Researcher: The binder covers a surface of strands and loops on a DUF427 domain-containing protein from unclassified Marinomonas.

The target sequence is: MLKKAPGFIDNPLHKIVITPSNTTAKVSYEGHVIAMSSHLLILDEAGLSKVVYIPVKDIKMSLLAENQHKTYCPYKGHASYWSLMLEKKTIENLAWGYKSPFLECESLINHLAFYQNKVEIELIG

The starting binder, a 63-residue minibinder, is: SRARAQEQPGGRALIELDGRPYWEVDAELGERLIARLRRLPDTSPVRELRELIARVVREYRAQ

Predicted starting complex, target first:
Amino acid sequence: MLKKAPGFIDNPLHKIVITPSNTTAKVSYEGHVIAMSSHLLILDEAGLSKVVYIPVKDIKMSLLAENQHKTYCPYKGHASYWSLMLEKKTIENLAWGYKSPFLECESLINHLAFYQNKVEIELIG
Amino acid sequence: SRARAQEQPGGRALIELDGRPYWEVDAELGERLIARLRRLPDTSPVRELRELIARVVREYRAQ
């Protein structure tokens, strides 16, 4: 069972809203399509820029490799990171996700987000 | 009191005060917070927080 996020005890004004969206997102790097989905989650958090999360089933996971980098958020949980593995090139830490997020963010399970400055993200329609 | 920044995904940072979480910031929010902090008296805690957030904004923009 997922645990409640401890961060809201210390900062109850921190807001996270996760909203489904049927907008199509296409994620690519130098012409390589990494993901394409119309079943997005949009994370809107505490005045931050919105983040697009894409279900893993719509991501070409064979192009990605999880690395050892981890970070911790007291609102969302432990983040894992993935690198893009191309034949002659590795782009490190271009995606992240929460394998076991805190309860308030449980919908993020099996979703990844991508660094907007490392990939091309196109929102269509 | 000590302000520290911990890395978060997506070019964000978690700002902690005295070991407790305070704000999660990205470059856009960081710029707005810096502008608001400049309107406060220039005390040491305000200046330290402003400088920490400015570092986060620079790191995000350098990516």

What holds them together?

Modeller: The binder's first strand lies against target H69, T71, Y72, Y81 and W96. Its other strands meet target D10, N11, E45, P74 and K76, and the start of its first helix reaches target L48 and S49. Every structure and binding effect here comes from computation, not experiment.

Researcher: Starting with the binder's third strand, does V25I weaken predicted binding?

Modeller: No, it is predicted to strengthen it, and this variant becomes the incumbent. Both valine and isoleucine only graze target L48, so direct contacts explain little. The larger branched side chain may steady the strand.

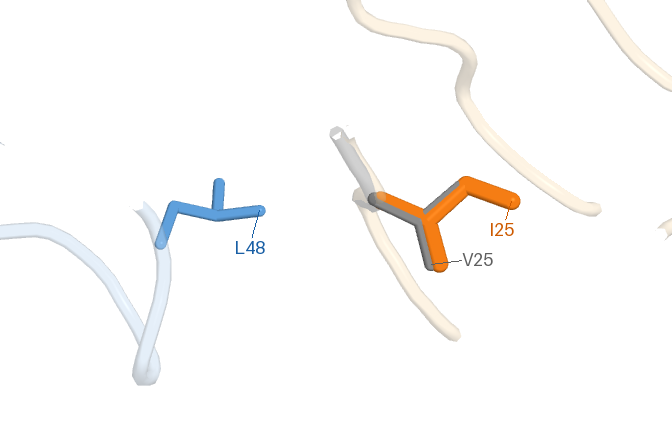
V25I near target L48, with old side chains gray, new ones orange and target residues blue. Only one of the repeated predictions is pictured each time, with dashes for its possible hydrogen bonds; some don't hold up in repeat predictions, and the text doesn't count them.

Researcher: Is the binder worse after E7D/R20W/E28K?

Modeller: Yes, it is predicted to bind worse. The shorter D7, on the first strand, loses the hydrogen bond to target H69. W20 still rests against target D10, and K28 stays peripheral. No single substitution can be blamed.

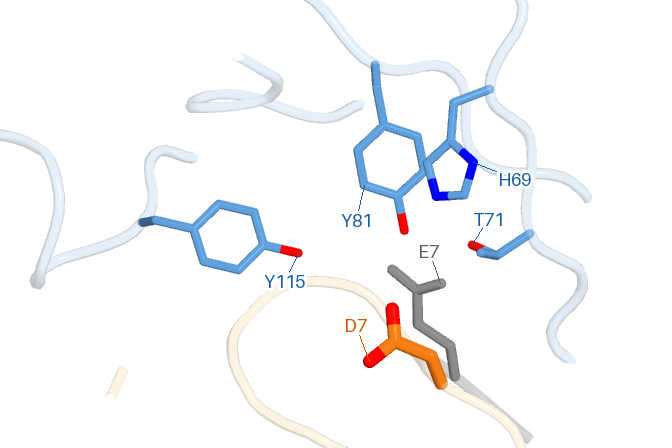
E7D with target H69, T71, Y81 and Y115.

Researcher: Judge E7K/L14N/E28D: does binding drop?

Modeller: Yes, in the model it drops. K7 lacks the bond to target H69, and D28 leaves the interface. On the second strand, N14 still meets target P74, though a polar amide may suit that ring less than leucine does. Binder Q8 and E24 also lose polar contacts.

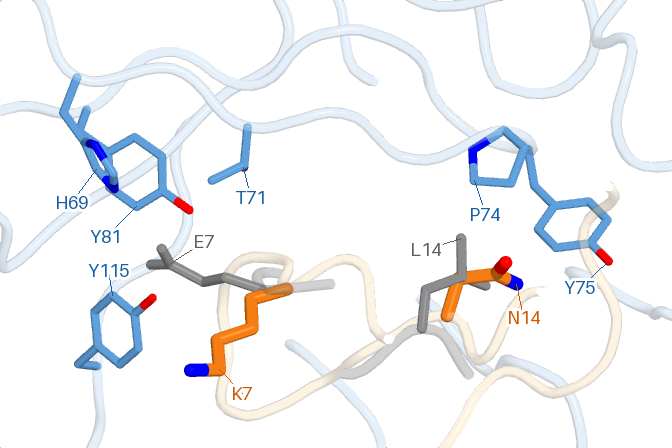
E7K and L14N with target H69, T71 and P74.

Researcher: What outcome is expected for E24M, on the third strand?

Modeller: Likely comparable to the incumbent. Glutamate forms a salt bridge with target K76 but sits near the like charge of target E45. Methionine gives up both and lies against target H14 and L48, so gains and losses may cancel.

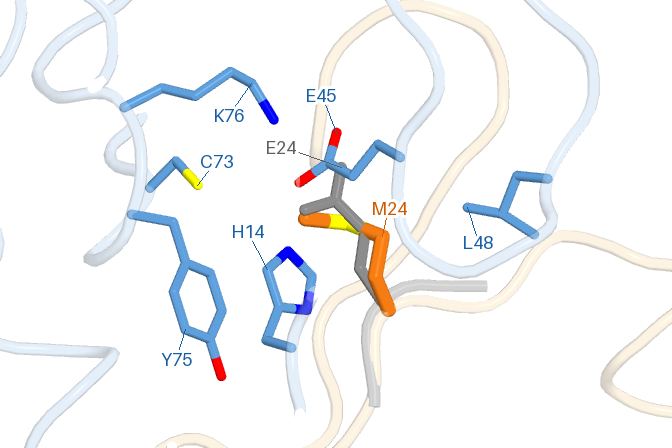
E24M with target H14, E45, L48 and K76.

Researcher: Is Q6I/E24M/L29R better, worse or a tie?

Modeller: Better, by prediction, and it is the new incumbent. On the first strand, I6 brushes target Y72, while M24 nestles against target E45 and L48. In the first helix, R29 keeps leucine's contact with target L48 and adds a hydrogen bond to the target's A46 backbone. Since E24M alone ties, the other substitutions probably contribute.

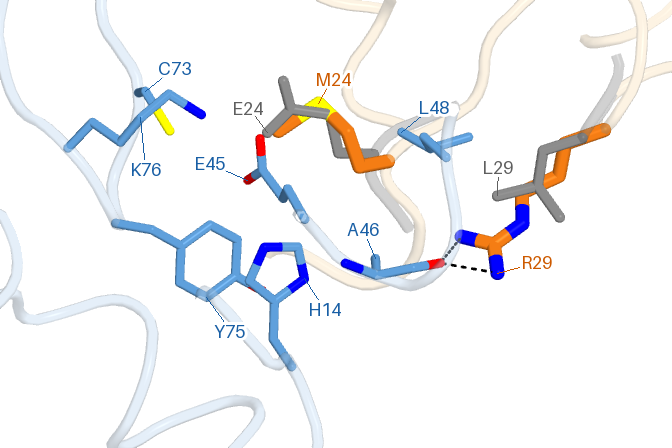
E24M and L29R with target E45, A46 and L48.

Researcher: Is D26L/R29W bad news for binding?

Modeller: Yes, predicted binding suffers badly, and the model cannot place this variant reliably. The substitutions remove a loop aspartate beside target S49 and the arginine bonded to target A46. Bulky hydrophobic replacements may fit poorly there, but no dependable new contacts show it.

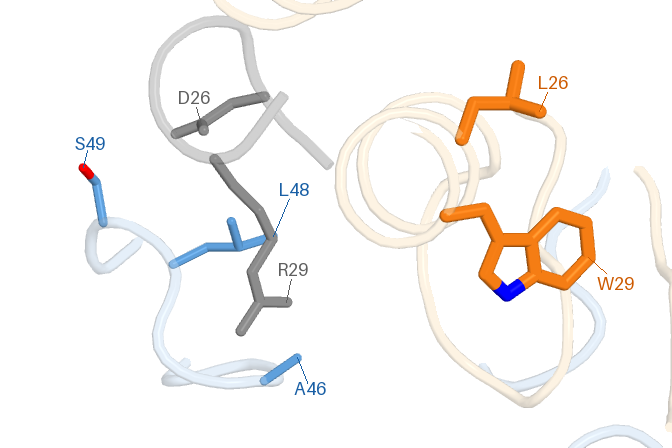
D26L/R29W laid onto the earlier pose, with target A46, L48 and S49.

Researcher: Does R12Y/R29D weaken binding?

Modeller: Yes, sharply, in the prediction. On the second strand, Y12 keeps arginine's contacts with target L48 and S49 but cannot form its salt bridge with target E45. D29 loses the bond to target A46, whose backbone carbonyl would need a donor that aspartate lacks.

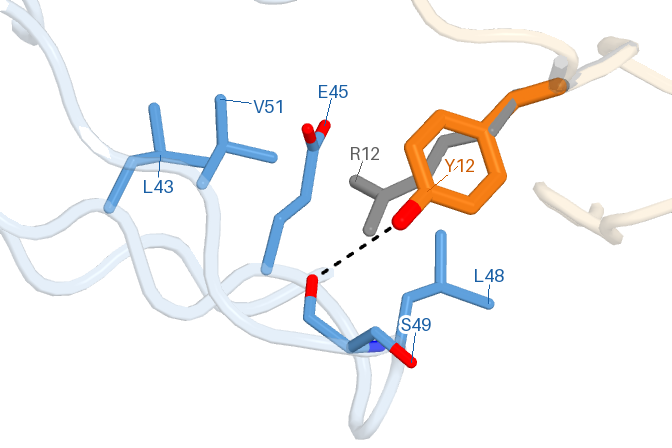
R12Y with target E45, L48 and S49.

Researcher: Is the binder worse after R29L/L33A/P45S?

Modeller: Yes, it is expected to bind far worse. L29 no longer holds target A46 or L48, and binder R12 loses its salt bridge. Binder positions 33 and 45 lie in helices away from the target, so any effect of theirs may act through the fold.

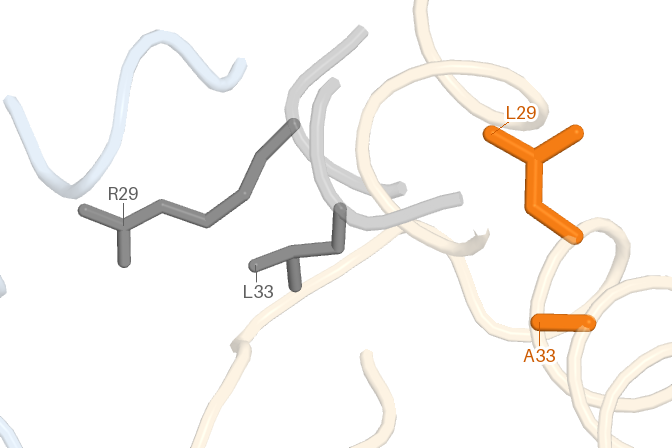
R29L and L33A, with the old binder laid onto the new pose.

Researcher: Judge E7K/Y22N: does binding drop?

Modeller: No, computed binding holds steady. On the third strand, N22 bonds to target N11 through its backbone, just as tyrosine does, so the ring seems unnecessary. K7 again loses the bond to target H69, which suggests that bond is dispensable.

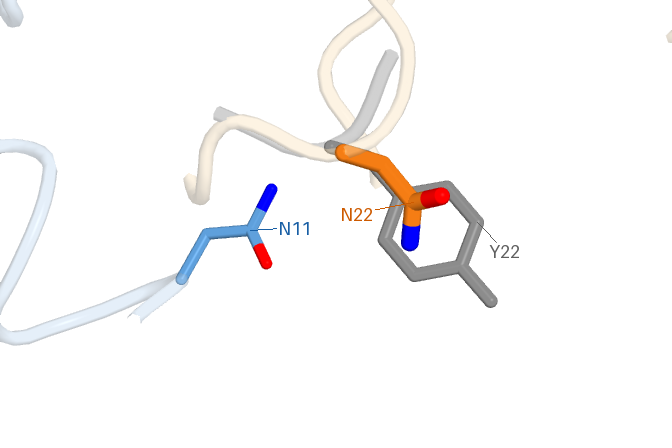
Y22N with target N11.

Researcher: What is expected of I6L/M24R/R29N?

Modeller: Likely impaired relative to the incumbent. L6 loses touch with target Y72. R24 gains a salt bridge with target E45 but approaches the positive target K76, while binder R12 loses its own bridge. The shorter N29 bonds to the target's G47 backbone, giving up A46 and L48.

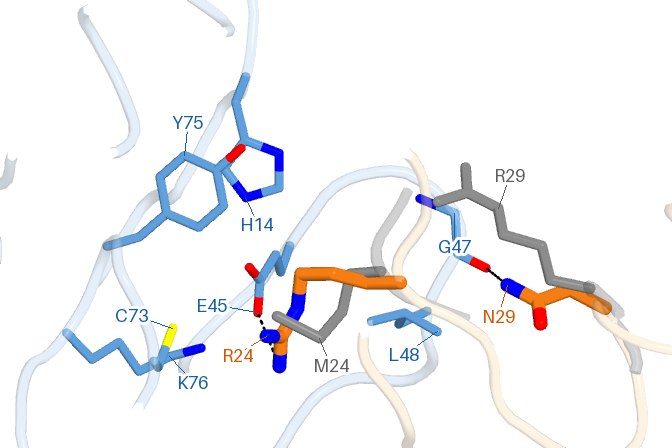
M24R and R29N with target E45, G47, L48 and K76.

Researcher: Is E7Q/M24G better, worse or a tie?

Modeller: Worse, by a large predicted margin. Q7 loses the bond to target H69, and G24 has no side chain to lay against target E45 and L48. Because position 7 tolerates lysine, glycine is the likelier cause, perhaps leaving a gap and loosening the strand.

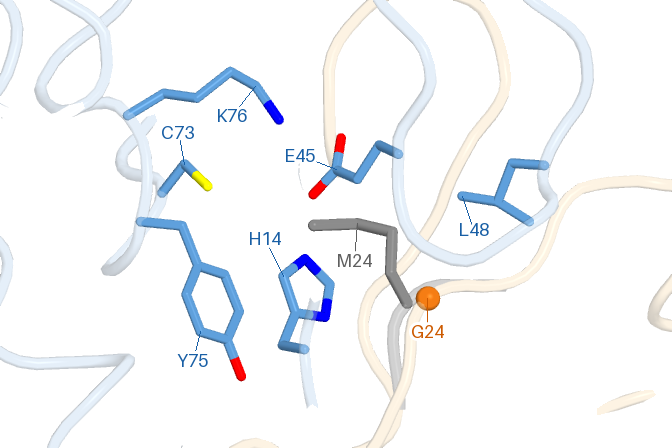
M24G with target H14, E45 and L48.

Researcher: Is M24W bad news?

Modeller: No, the prediction is neutral. Tryptophan keeps methionine's contacts and spreads onto target H14, A46, C73 and Y75, while binder R12 loses its bridge to target E45. There is room for a large ring, but no evident reward.

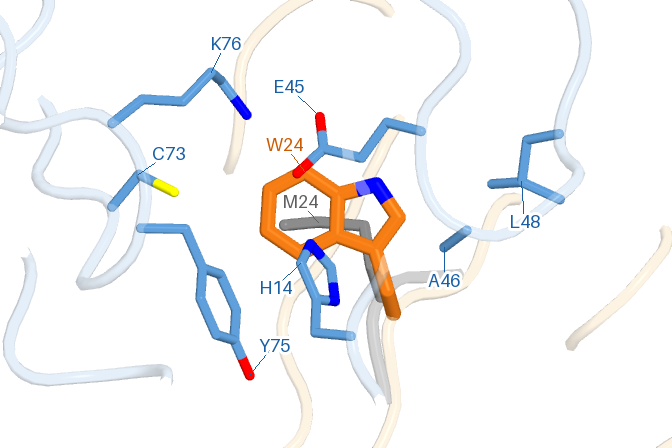
M24W with target H14, E45, A46, L48, C73 and Y75.

Researcher: Does Y22L/R29K weaken binding?

Modeller: No, it strengthens modelled binding, and this variant takes over as the incumbent. L22 retains the backbone bond to target N11, and K29 matches arginine's contacts with target A46 and L48. Binder R12 even loses its salt bridge, so the contacts don't explain the gain.

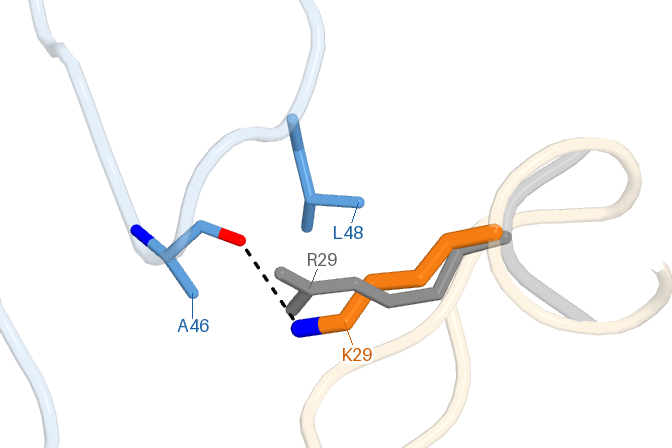
R29K with target A46 and L48.

Researcher: Is the binder worse after K29P/A35E/T43S?

Modeller: Yes, it is predicted to bind much worse. P29 still meets target L48 but cannot donate a hydrogen bond to target A46, and proline may distort the helix. Binder E35 and S43 stay clear of the target, though indirect effects are possible.

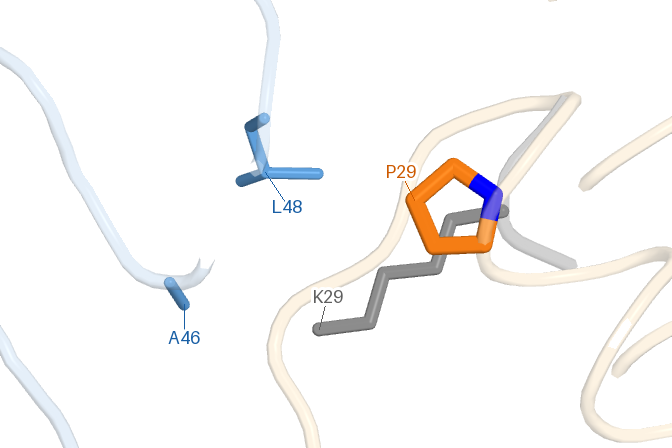
K29P with target A46 and L48.

Researcher: Judge E7G/R20L/I25T: does binding drop?

Modeller: Yes, predicted binding drops steeply, with no trustworthy placement of the binder. The substitutions remove side chains that bond to target H69 and D10, and put a polar residue beside target L48. All sit in strands, so a destabilized sheet is one possibility.

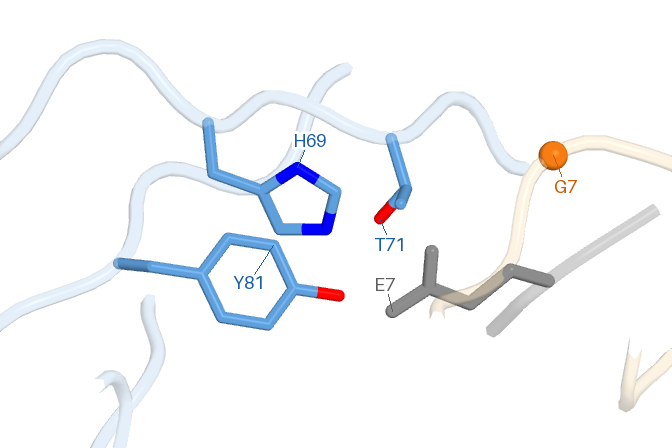
E7G laid onto the earlier pose, with target H69, T71 and Y81.

Researcher: What is expected of E7A/I25V?

Modeller: Likely comparable to the incumbent. A7 gives up the bond to target H69 and only skims target T71. V25 grazes target L48 as isoleucine does, so isoleucine's earlier advantage may depend on context.

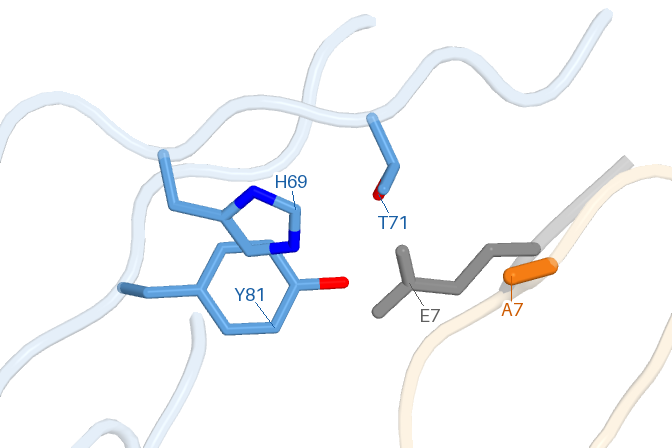
E7A with target H69, T71 and Y81.

Researcher: Is Q8G, on the first strand, better, worse or a tie?

Modeller: A predicted tie. Glycine loses glutamine's bond to the target's Y72 backbone and its packing against target C73, and binder E7 lets go too. Binder R12 regains its bridge to target E45, which may compensate.

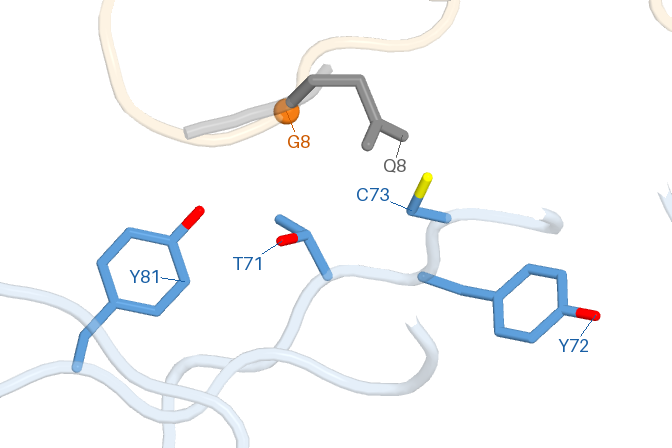
Q8G with target T71, Y72, C73 and Y81.

Researcher: Is S1G bad news?

Modeller: No, it is neutral in the model. Neither residue at the binder's tip stays in contact with the target. Binder R12's salt bridge reappears without evident benefit.

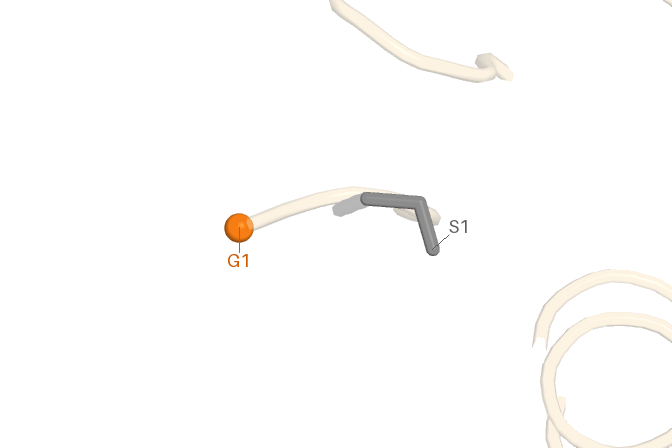
S1G, with the old binder laid onto the new pose.

Researcher: Does E7H weaken binding?

Modeller: No, predicted binding looks unaffected. Histidine trades glutamate's hydrogen bond for light contacts with target H69, T71, Y81 and Y115, again suggesting a tolerant position.

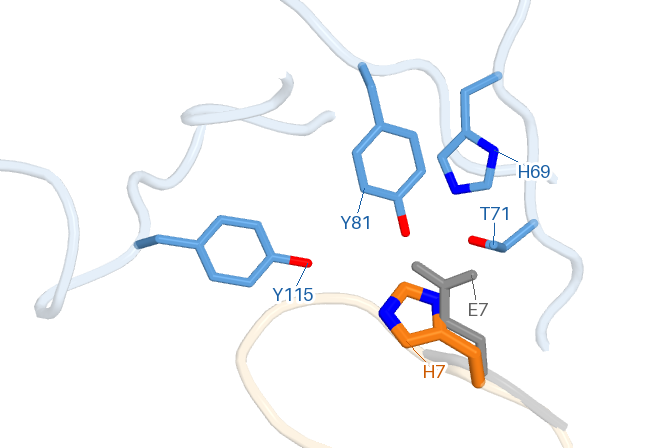
E7H with target H69, T71, Y81 and Y115.

Researcher: Which design comes out best overall?

Modeller: The incumbent, carrying Q6I/Y22L/E24M/V25I/L29K from the start. It is predicted to bind far better than the starting design, with a confidently modelled interface.

Its sequence is: SRARAIEQPGGRALIELDGRPLWMIDAEKGERLIARLRRLPDTSPVRELRELIARVVREYRAQ

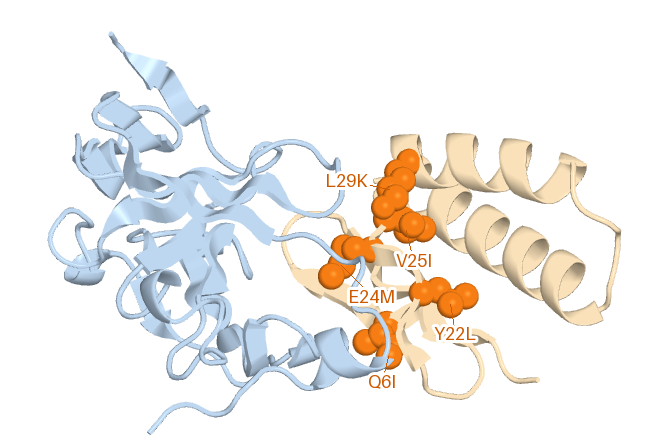
The final complex, with the target pale blue, the binder pale orange and changed side chains as orange spheres.

Researcher: So what does this target want from a binder?

Modeller: The predictions favor lysine or arginine at binder position 29, long enough to lie along target L48 and donate a hydrogen bond to the A46 backbone. Every variant replacing them with something else fares worse, though always alongside other substitutions. At binder 24, methionine, tryptophan or glutamate can cover target L48, while the glycine and arginine variants fall behind.

Binder R12 also holds target L48 and S49, although its salt bridge seems optional. Binder P9 against target Y81 and W96, G10 bonded to target Y115, and L14 and P21 against target P74 complete the core, but these are largely untested. Binder 22 works through its backbone, accepting leucine, tyrosine or asparagine, and binder 7 and 8 appear forgiving.

The predictions favor keeping binder R20 and D26, and isoleucine or valine at 25. They caution against stripping the side chain from 24, putting proline, tryptophan or a short residue at 29, and assuming that extra contacts mean stronger predicted binding.